# Nanobody variants against a polyketide cyclase / dehydrase family protein

The nanobody covers a surface made mostly of β-strands, where hydrophobic side chains lie among polar and positively charged ones. This surface belongs to a Pseudomonadota protein of the polyketide cyclase / dehydrase and lipid transport family, and the sequence shown may be one domain of it. All structures and outcomes described here are computed, not measured.

Target sequence: MTQRRITLIMPASAAEAFEAFHNHDIRRQWDTLLSAAGVEGGGNHPYIGAITFNQGRGWKRHFALRTRFVNYLPPKVAAAVLVEPAGWFHWWAASMRHRDLGNQTSELIYTFNVQLRPRWLGWLLDPLVQRIFEYETRQRFAAMAGYLRDRNDTQAS

Starting nanobody: QVQLVESGGGLVQPGGSLRLSCAASGRIFDDESMNWVRQPPGKGLEWVSGINYDGSSKTYADSVEGRFTIIRDNDKKMVYLQMTSLKTEDTAVYYCARQDVDKEPLAYEGQGTQVTVSS

Predicted structure:
Amino acid sequence: MTQRRITLIMPASAAEAFEAFHNHDIRRQWDTLLSAAGVEGGGNHPYIGAITFNQGRGWKRHFALRTRFVNYLPPKVAAAVLVEPAGWFHWWAASMRHRDLGNQTSELIYTFNVQLRPRWLGWLLDPLVQRIFEYETRQRFAAMAGYLRDRNDTQAS
Amino acid sequence: QVQLVESGGGLVQPGGSLRLSCAASGRIFDDESMNWVRQPPGKGLEWVSGINYDGSSKTYADSVEGRFTIIRDNDKKMVYLQMTSLKTEDTAVYYCARQDVDKEPLAYEGQGTQVTVSS
Repeated sequence: MTQRRITLIMPASAAEAFEAFHNHDIRRQWDTLLSAAGVEGGGNHPYIGAITFNQGRGWKRHFALRTRFVNYLPPKVAAAVLVEPAGWFHWWAASMRHRDLGNQTSELIYTFNVQLRPRWLGWLLDPLVQRIFEYETRQRFAAMAGYLRDRNDTQAS
Repeated sequence: QVQLVESGGGLVQPGGSLRLSCAASGRIFDDESMNWVRQPPGKGLEWVSGINYDGSSKTYADSVEGRFTIIRDNDKKMVYLQMTSLKTEDTAVYYCARQDVDKEPLAYEGQGTQVTVSS
């Protein structure tokens, strides 16, 4: 089963982009596709082994995903997997990598795989669900890029 | 392509100890974490422990905290899981899993090693 890959240029350093995504206080300011998100047990950043929850909006608010970080190396890489099958999801996993390009820009590479249950339904609908997640994820990153651009413009002299 | 081979499982009584080994072939990159996941009989996979590239961050599931220790030896391309105070609930197939930043977010490709904790 193939993963999907998103590559984008962010108008911020790797450290700034990583922080904007993984600091839940900052993420709330720009991520309009979530109704709730956080680290179980408290704190504003994940760590390897941490469980985070993400709840969508609208009809998706009934599907809160609990994910566990299997890698967290700021500002370079973070990766998480679904704690256990939940609702219609059999499997979900994602990784995010950042690389500085200079001039307050960075490359963001996001890879994910989503599989539904039961498996016969997943075999049929996984490609569609992955396209939907890709579209939403691209919108989320566009919002983050907008936030980062606006912040840097405000701070420029 | 990296291959992961688990070993060290077996039958042990409650309270016993085992040390699982995971041998990695191929190149290991310094931005990849190594993890142990397990599959209890008739259940889905659950994450057990993870360790970052230089061993400075080690984390454990709540159910194994204080009993299991993850160890990484990059020179030998080995990851270990030292298990102590084993319980019947620890019975599972244990897999070594690599976080791959370019392909699969979490890859386990080995056969696993069976751990059975029984009186």

Residues are numbered sequentially along each chain, without an antibody numbering scheme. In the starting model, binder D31, in the first binding loop (CDR1), forms a salt bridge with target K76, and framework residue W47 rests on target R68 and V70. From the third loop (CDR3), Q99 hydrogen-bonds to target N71, P105 lies over target A93 and A94, and L106 meets target V81.

Each trial makes one swap in the template, which is the best design so far and initially the starting nanobody.

## Trial 1: Y53T

Y53T, in the binder's CDR2, comes out far behind in the prediction. Y53 has no consistent contact with the target, yet with threonine the nanobody cannot be placed reliably. The contacts do not explain this, though the aromatic ring may support the loop's shape.

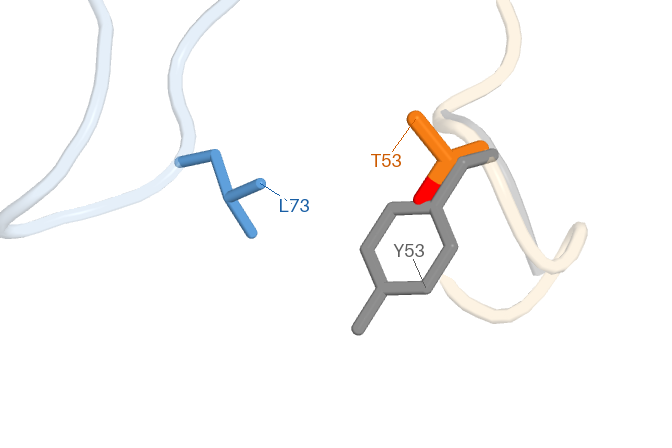
Y53T near target L73, with the variant laid onto the earlier pose, the old side chain in gray, the new one in orange and the target in blue. These views use one predicted model apiece and draw its polar contacts as dashes; the text goes by what most predictions agree on, which may be fewer bonds.

## Trial 2: Y53R

With Y53R, computed binding goes down sharply. Arginine, like threonine, leaves the complex without a dependable arrangement. Since neither a small polar residue nor a long charged one can stand in for tyrosine, its ring may matter more than bulk alone.

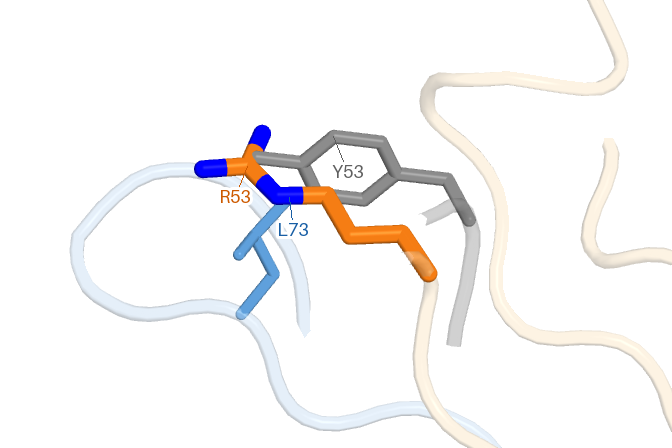
The binder's Y53R swap beside target L73.

## Trial 3: N35F

The N35F variant is expected to be a much weaker binder. N35, on the strand just after CDR1, only grazes target V70, and phenylalanine leaves the binding orientation uncertain. A ring might seem a good partner for valine, but there is probably too little room for one.

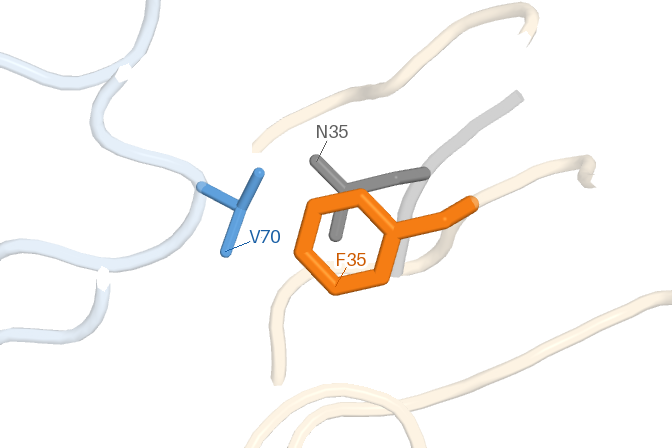
N35F on the binder, with target V70.

## Trial 4: E104G

E104G, in CDR3, sends computed binding up by a large margin. The glutamate lightly brushes target M1, Q3 and N113, and glycine has similarly faint contact with target Q3 and T111. The gains appear elsewhere: binder D31 forms a salt bridge with target R97, while binder L45 and W47 settle against target M1 and W91, respectively.

Removing a charged side chain with no firm partner may let the nanobody seat more closely, and glycine's backbone freedom may help the loop turn. E104G is carried forward as the new template.

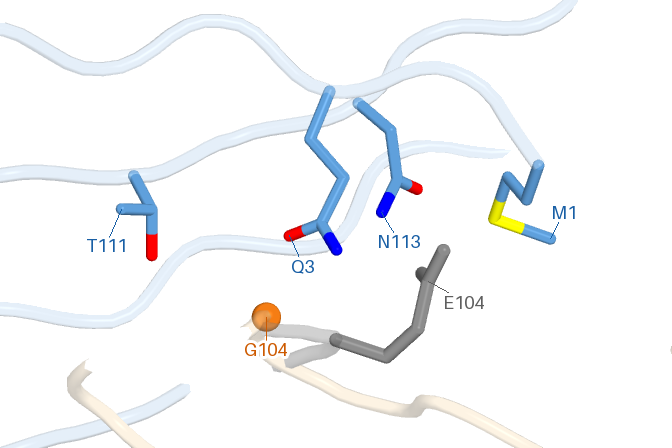
E104G among target M1, Q3, T111 and N113.

## Trial 5: S33W

The CDR1 swap S33W is predicted to be very harmful. Serine sits against target N71, whereas tryptophan also reaches target I48 and V70 and hydrogen-bonds to N71. Binder G44 gains a backbone hydrogen bond to target H90 as well. These added contacts do not account for the decline, which may reflect the strain of fitting a large ring into a serine's space.

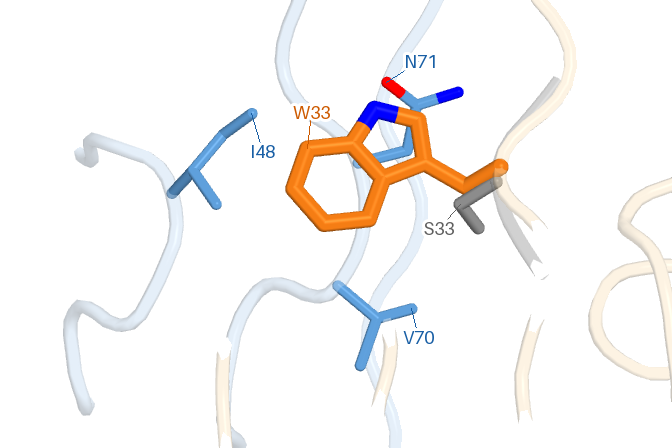
S33W with target I48, V70 and N71.

## Trial 6: G104L

G104L falls far behind the template in the prediction. Where glycine hardly meets the target, leucine presses on its Q3, A93, T111, F112 and N113, and the nanobody shifts. New contacts form, including a salt bridge from binder D30 to target K76. However, binder D31 loses target R97, and binder L45 loses target M1 and H90. Leucine probably acts as a wedge that displaces the rest of the interface.

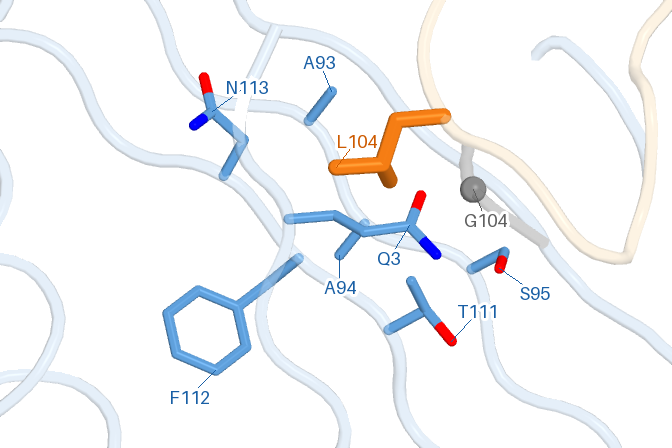
G104L and its target neighbors, including Q3, A93, T111, F112 and N113.

## Trial 7: E32K

Computed binding drops steeply with E32K, a charge reversal in CDR1. E32 makes only glancing contact with target N71, and the lysine variant has no reliable placement. Its neighbor D31 pairs with target K76 and R97, so a positive charge here plausibly disturbs the attraction between an acidic loop and a basic patch.

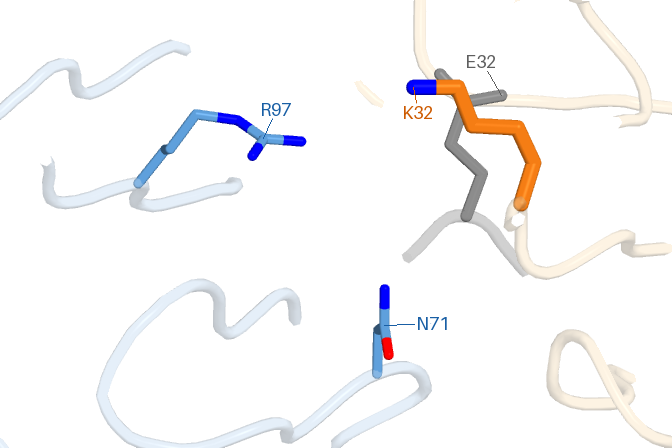
E32K laid onto the earlier pose, with target N71 and R97.

## Trial 8: Q99W

Q99W, near the start of CDR3, is expected to give a weaker binder. Both side chains lie against target A79, and tryptophan extends to target S95. Along the loop's backbone, P105 gains a hydrogen bond to target N113 while K103 loses one to target Q3. The ring appears to rearrange CDR3, and a slimmer, polar glutamine may better suit this partly polar spot.

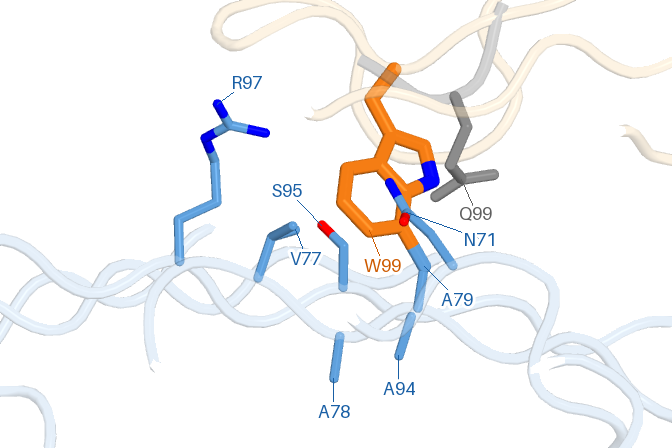
Q99W amid target residues including N71, V77, A79, S95 and R97.

## Trial 9: N35F

N35F, now made in the template carrying E104G, is again predicted to be very harmful. As before, asparagine skims target V70 and phenylalanine yields no trustworthy model of the complex. The repeat suggests a local problem of fit that the change in CDR3 does not relieve.

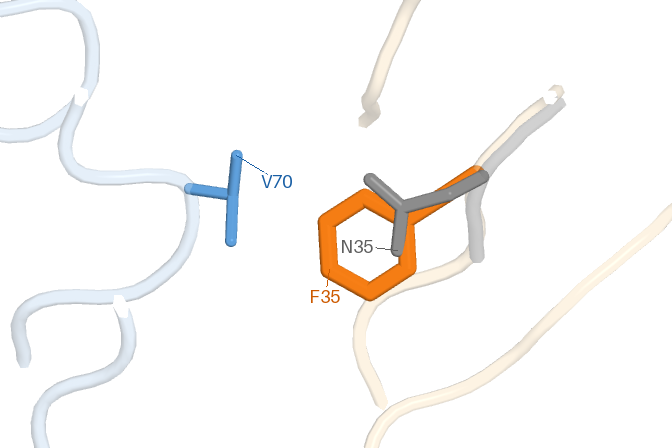
The N35F swap next to target V70.

## Trial 10: G104D

With G104D, the nanobody is expected to be a far weaker binder. Glycine's light contact with target Q3 and T111 gives way to an uncertain overall placement. Glutamate, leucine and aspartate all trail glycine by a wide margin, so charge alone is an unlikely cause. Limited space or a need for backbone flexibility fits all three.

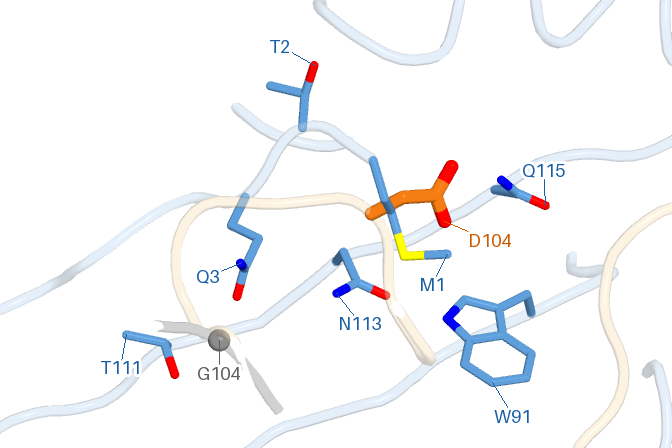
G104D overlaid on the earlier pose, with target residues including M1, Q3, W91, T111 and N113.

## Trial 11: L106V

The CDR3 swap L106V makes computed binding go down markedly. Leucine spans target V81 and W91, while valine keeps only W91. Both are hydrophobic, so the loss probably comes from valine's shorter reach across this nonpolar patch.

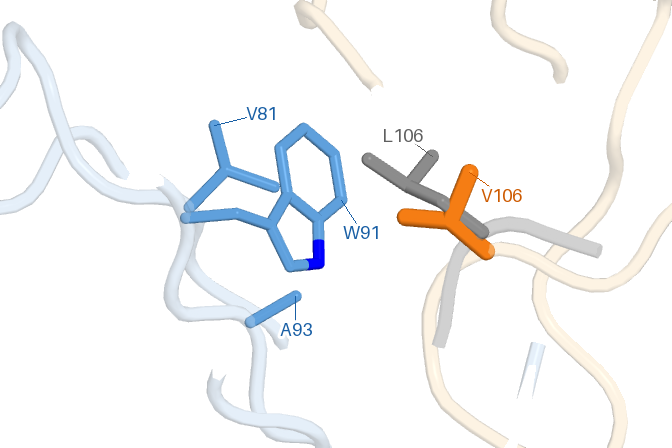
L106V facing target V81, W91 and A93.

## Trial 12: F29S

F29S, in CDR1, comes out ahead in the prediction. Neither phenylalanine nor serine holds a lasting contact with the target, so the contacts offer no explanation. An indirect effect on the loop that presents D31 is possible. The template now carries E104G and F29S.

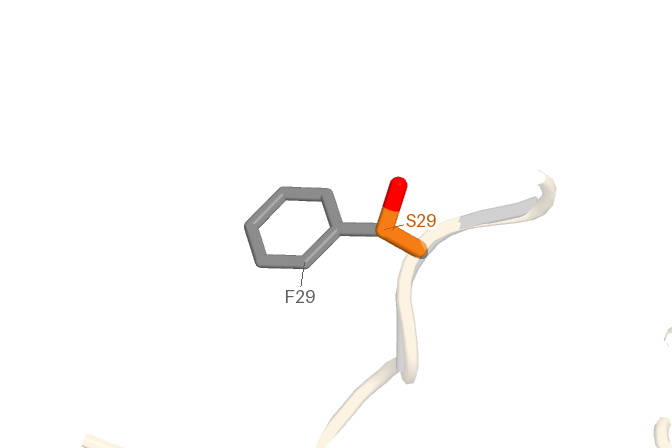
F29S on the binder, with no target residue close enough to draw.

## Trial 13: L106Y

L106Y is predicted to do considerable harm. Tyrosine gives up leucine's hold on target V81 and W91 and meets target V70 as the nanobody moves. CDR1 picks up contacts with target N71, K76 and V77, but binder L45 leaves target M1, H90 and W91. Together with L106V, this suggests a patch matched to leucine, with valine too short and tyrosine too large or too polar.

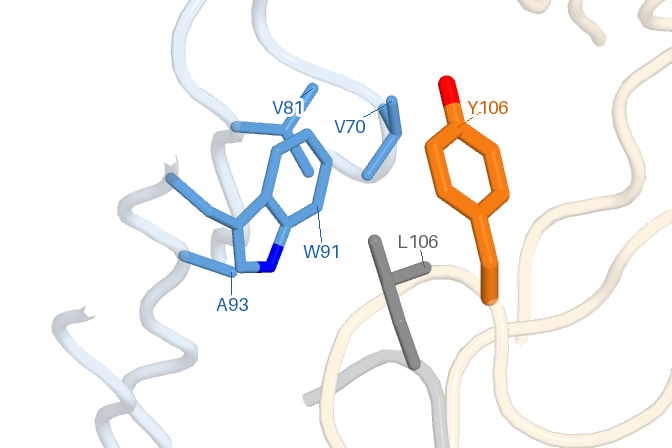
L106Y with target V70, V81, W91 and A93.

## Trial 14: P105Q

Computed binding is about unchanged by P105Q in CDR3. Proline covers target A93, A94, S95, T111 and F112, whereas glutamine merely brushes target A93 and N113. The nanobody repositions, and its L45 parts from target M1, H90 and W91. Meanwhile binder D30 pairs with target K76, binder D31 meets target V77, and binder N35 hydrogen-bonds to the backbone of target V70. These gains may offset the losses, and the template keeps proline.

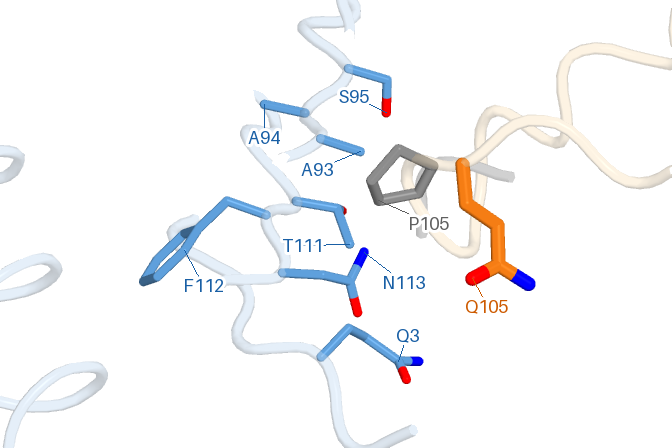
P105Q over target residues including A93, A94, S95, T111, F112 and N113.

## Trial 15: S57R

S57R, in CDR2, is predicted to be harmless, with no clear benefit. Serine and arginine both lean on target I48, and the added charge finds no partner. The longer side chain can probably extend into solvent. Serine stays in the template.

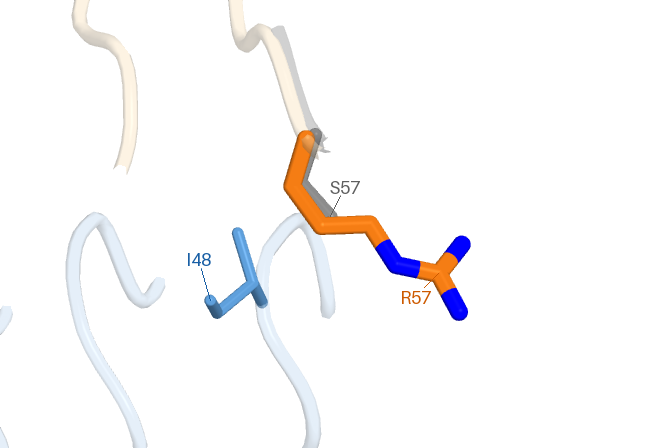
S57R alongside target I48.

## Trial 16: V101S

The V101S variant, altered in CDR3, is expected to be a stronger binder. Valine lies against target R97 and I109, while serine only just reaches target Q3. Next to it, binder D100 gains a hydrogen bond to target S95 and a salt bridge with target R97. In exchange, binder S33, D102 and K103 lose their respective contacts with target N71, R5 and Q3.

The smaller, polar residue may give D100 access to the arginine, which suits an aspartate better than a valine. V101S joins E104G and F29S in the template.

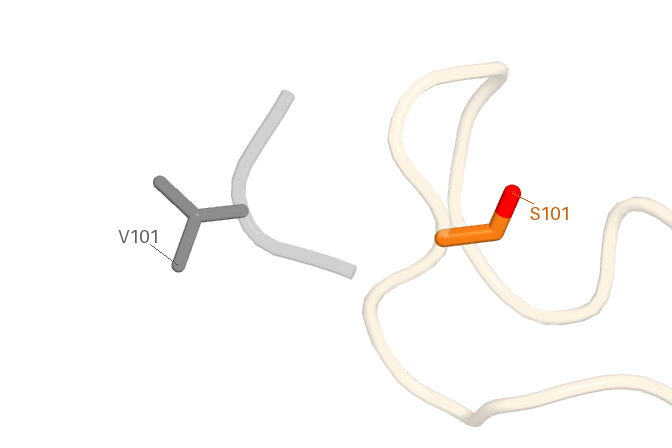
V101S with the old binder laid onto the new pose and no target residue near enough to draw.

## Trial 17: N52Y

N52Y, in CDR2, comes out behind in the prediction. Asparagine scarcely reaches target I48, whereas tyrosine rests on target I48 and N71, and binder S33 gains a hydrogen bond to the backbone of target V70. The contacts leave the decline unexplained. As with S33W, a larger aromatic residue touches more of this area without helping.

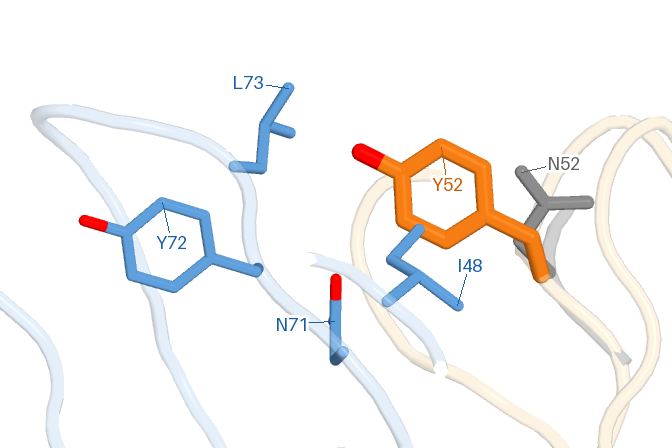
N52Y near target I48, N71, Y72 and L73.

## Trial 18: A107S

Computed binding goes down with A107S, toward the end of CDR3. Alanine has faint contact with target M1 and N113, and serine has none that persists. Binder S33, N52 and S101 come to rest on target N71, I48 and R97, respectively. However, binder Q99 and D100 lose their hydrogen bonds to target S95, and D100 loses its salt bridge with target R97. The added hydroxyl may nudge the loop away from these polar partners, and the swap is not kept.

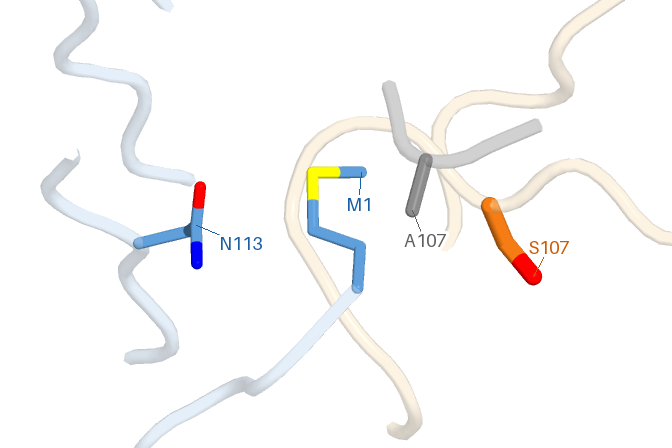
A107S with target M1 and N113.

## The final design

The best design overall is the variant from trial 16, carrying F29S, V101S and E104G. It is expected to be a much stronger binder than the starting nanobody, and its interface is modelled with confidence.

Final nanobody: QVQLVESGGGLVQPGGSLRLSCAASGRISDDESMNWVRQPPGKGLEWVSGINYDGSSKTYADSVEGRFTIIRDNDKKMVYLQMTSLKTEDTAVYYCARQDSDKGPLAYEGQGTQVTVSS

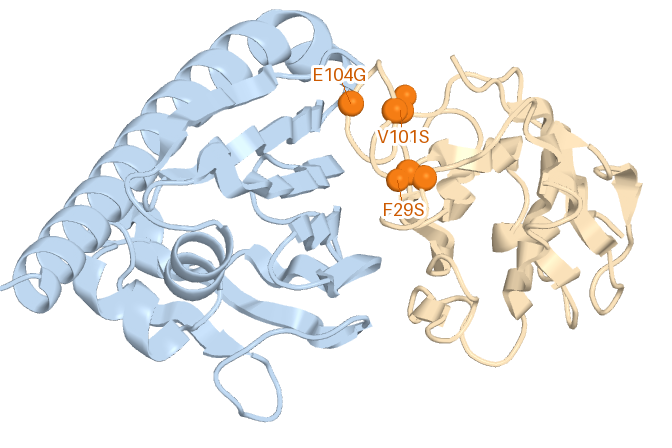
The whole final complex, with the target in pale blue, the binder in pale orange and the side chains that differ from the start as orange spheres.

## What this target wants from a binder

The predictions favor a hydrophobic center with acidic residues around it. Binder L45, W47 and L106 together cover target V70, V81 and W91, and leucine is strongly preferred to valine or tyrosine at 106. Binder D31 pairs with target K76 and R97, binder D100 with target R97, and binder D62 with target R68, while binder Q99 hydrogen-bonds to target N71 and S95. Of these binder positions only 99 and 106 are tested by swaps, so the roles of the others rest on modelled contacts.

In CDR3, the predictions favor glycine at 104, serine over valine at 101 and alanine over serine at 107, apparently because these small residues let their neighbors engage. Serine is also preferred to phenylalanine at 29, away from the interface. Position 57 tolerates arginine, and 105 tolerates glutamine despite proline's broad contact.

The predictions disfavor large aromatic residues at binder positions 33, 35, 52 and 99, lysine at 32, and threonine or arginine in place of Y53. On this surface, they reward keeping the hydrophobic center and charge pairs seated over adding bulk to reach more of the target.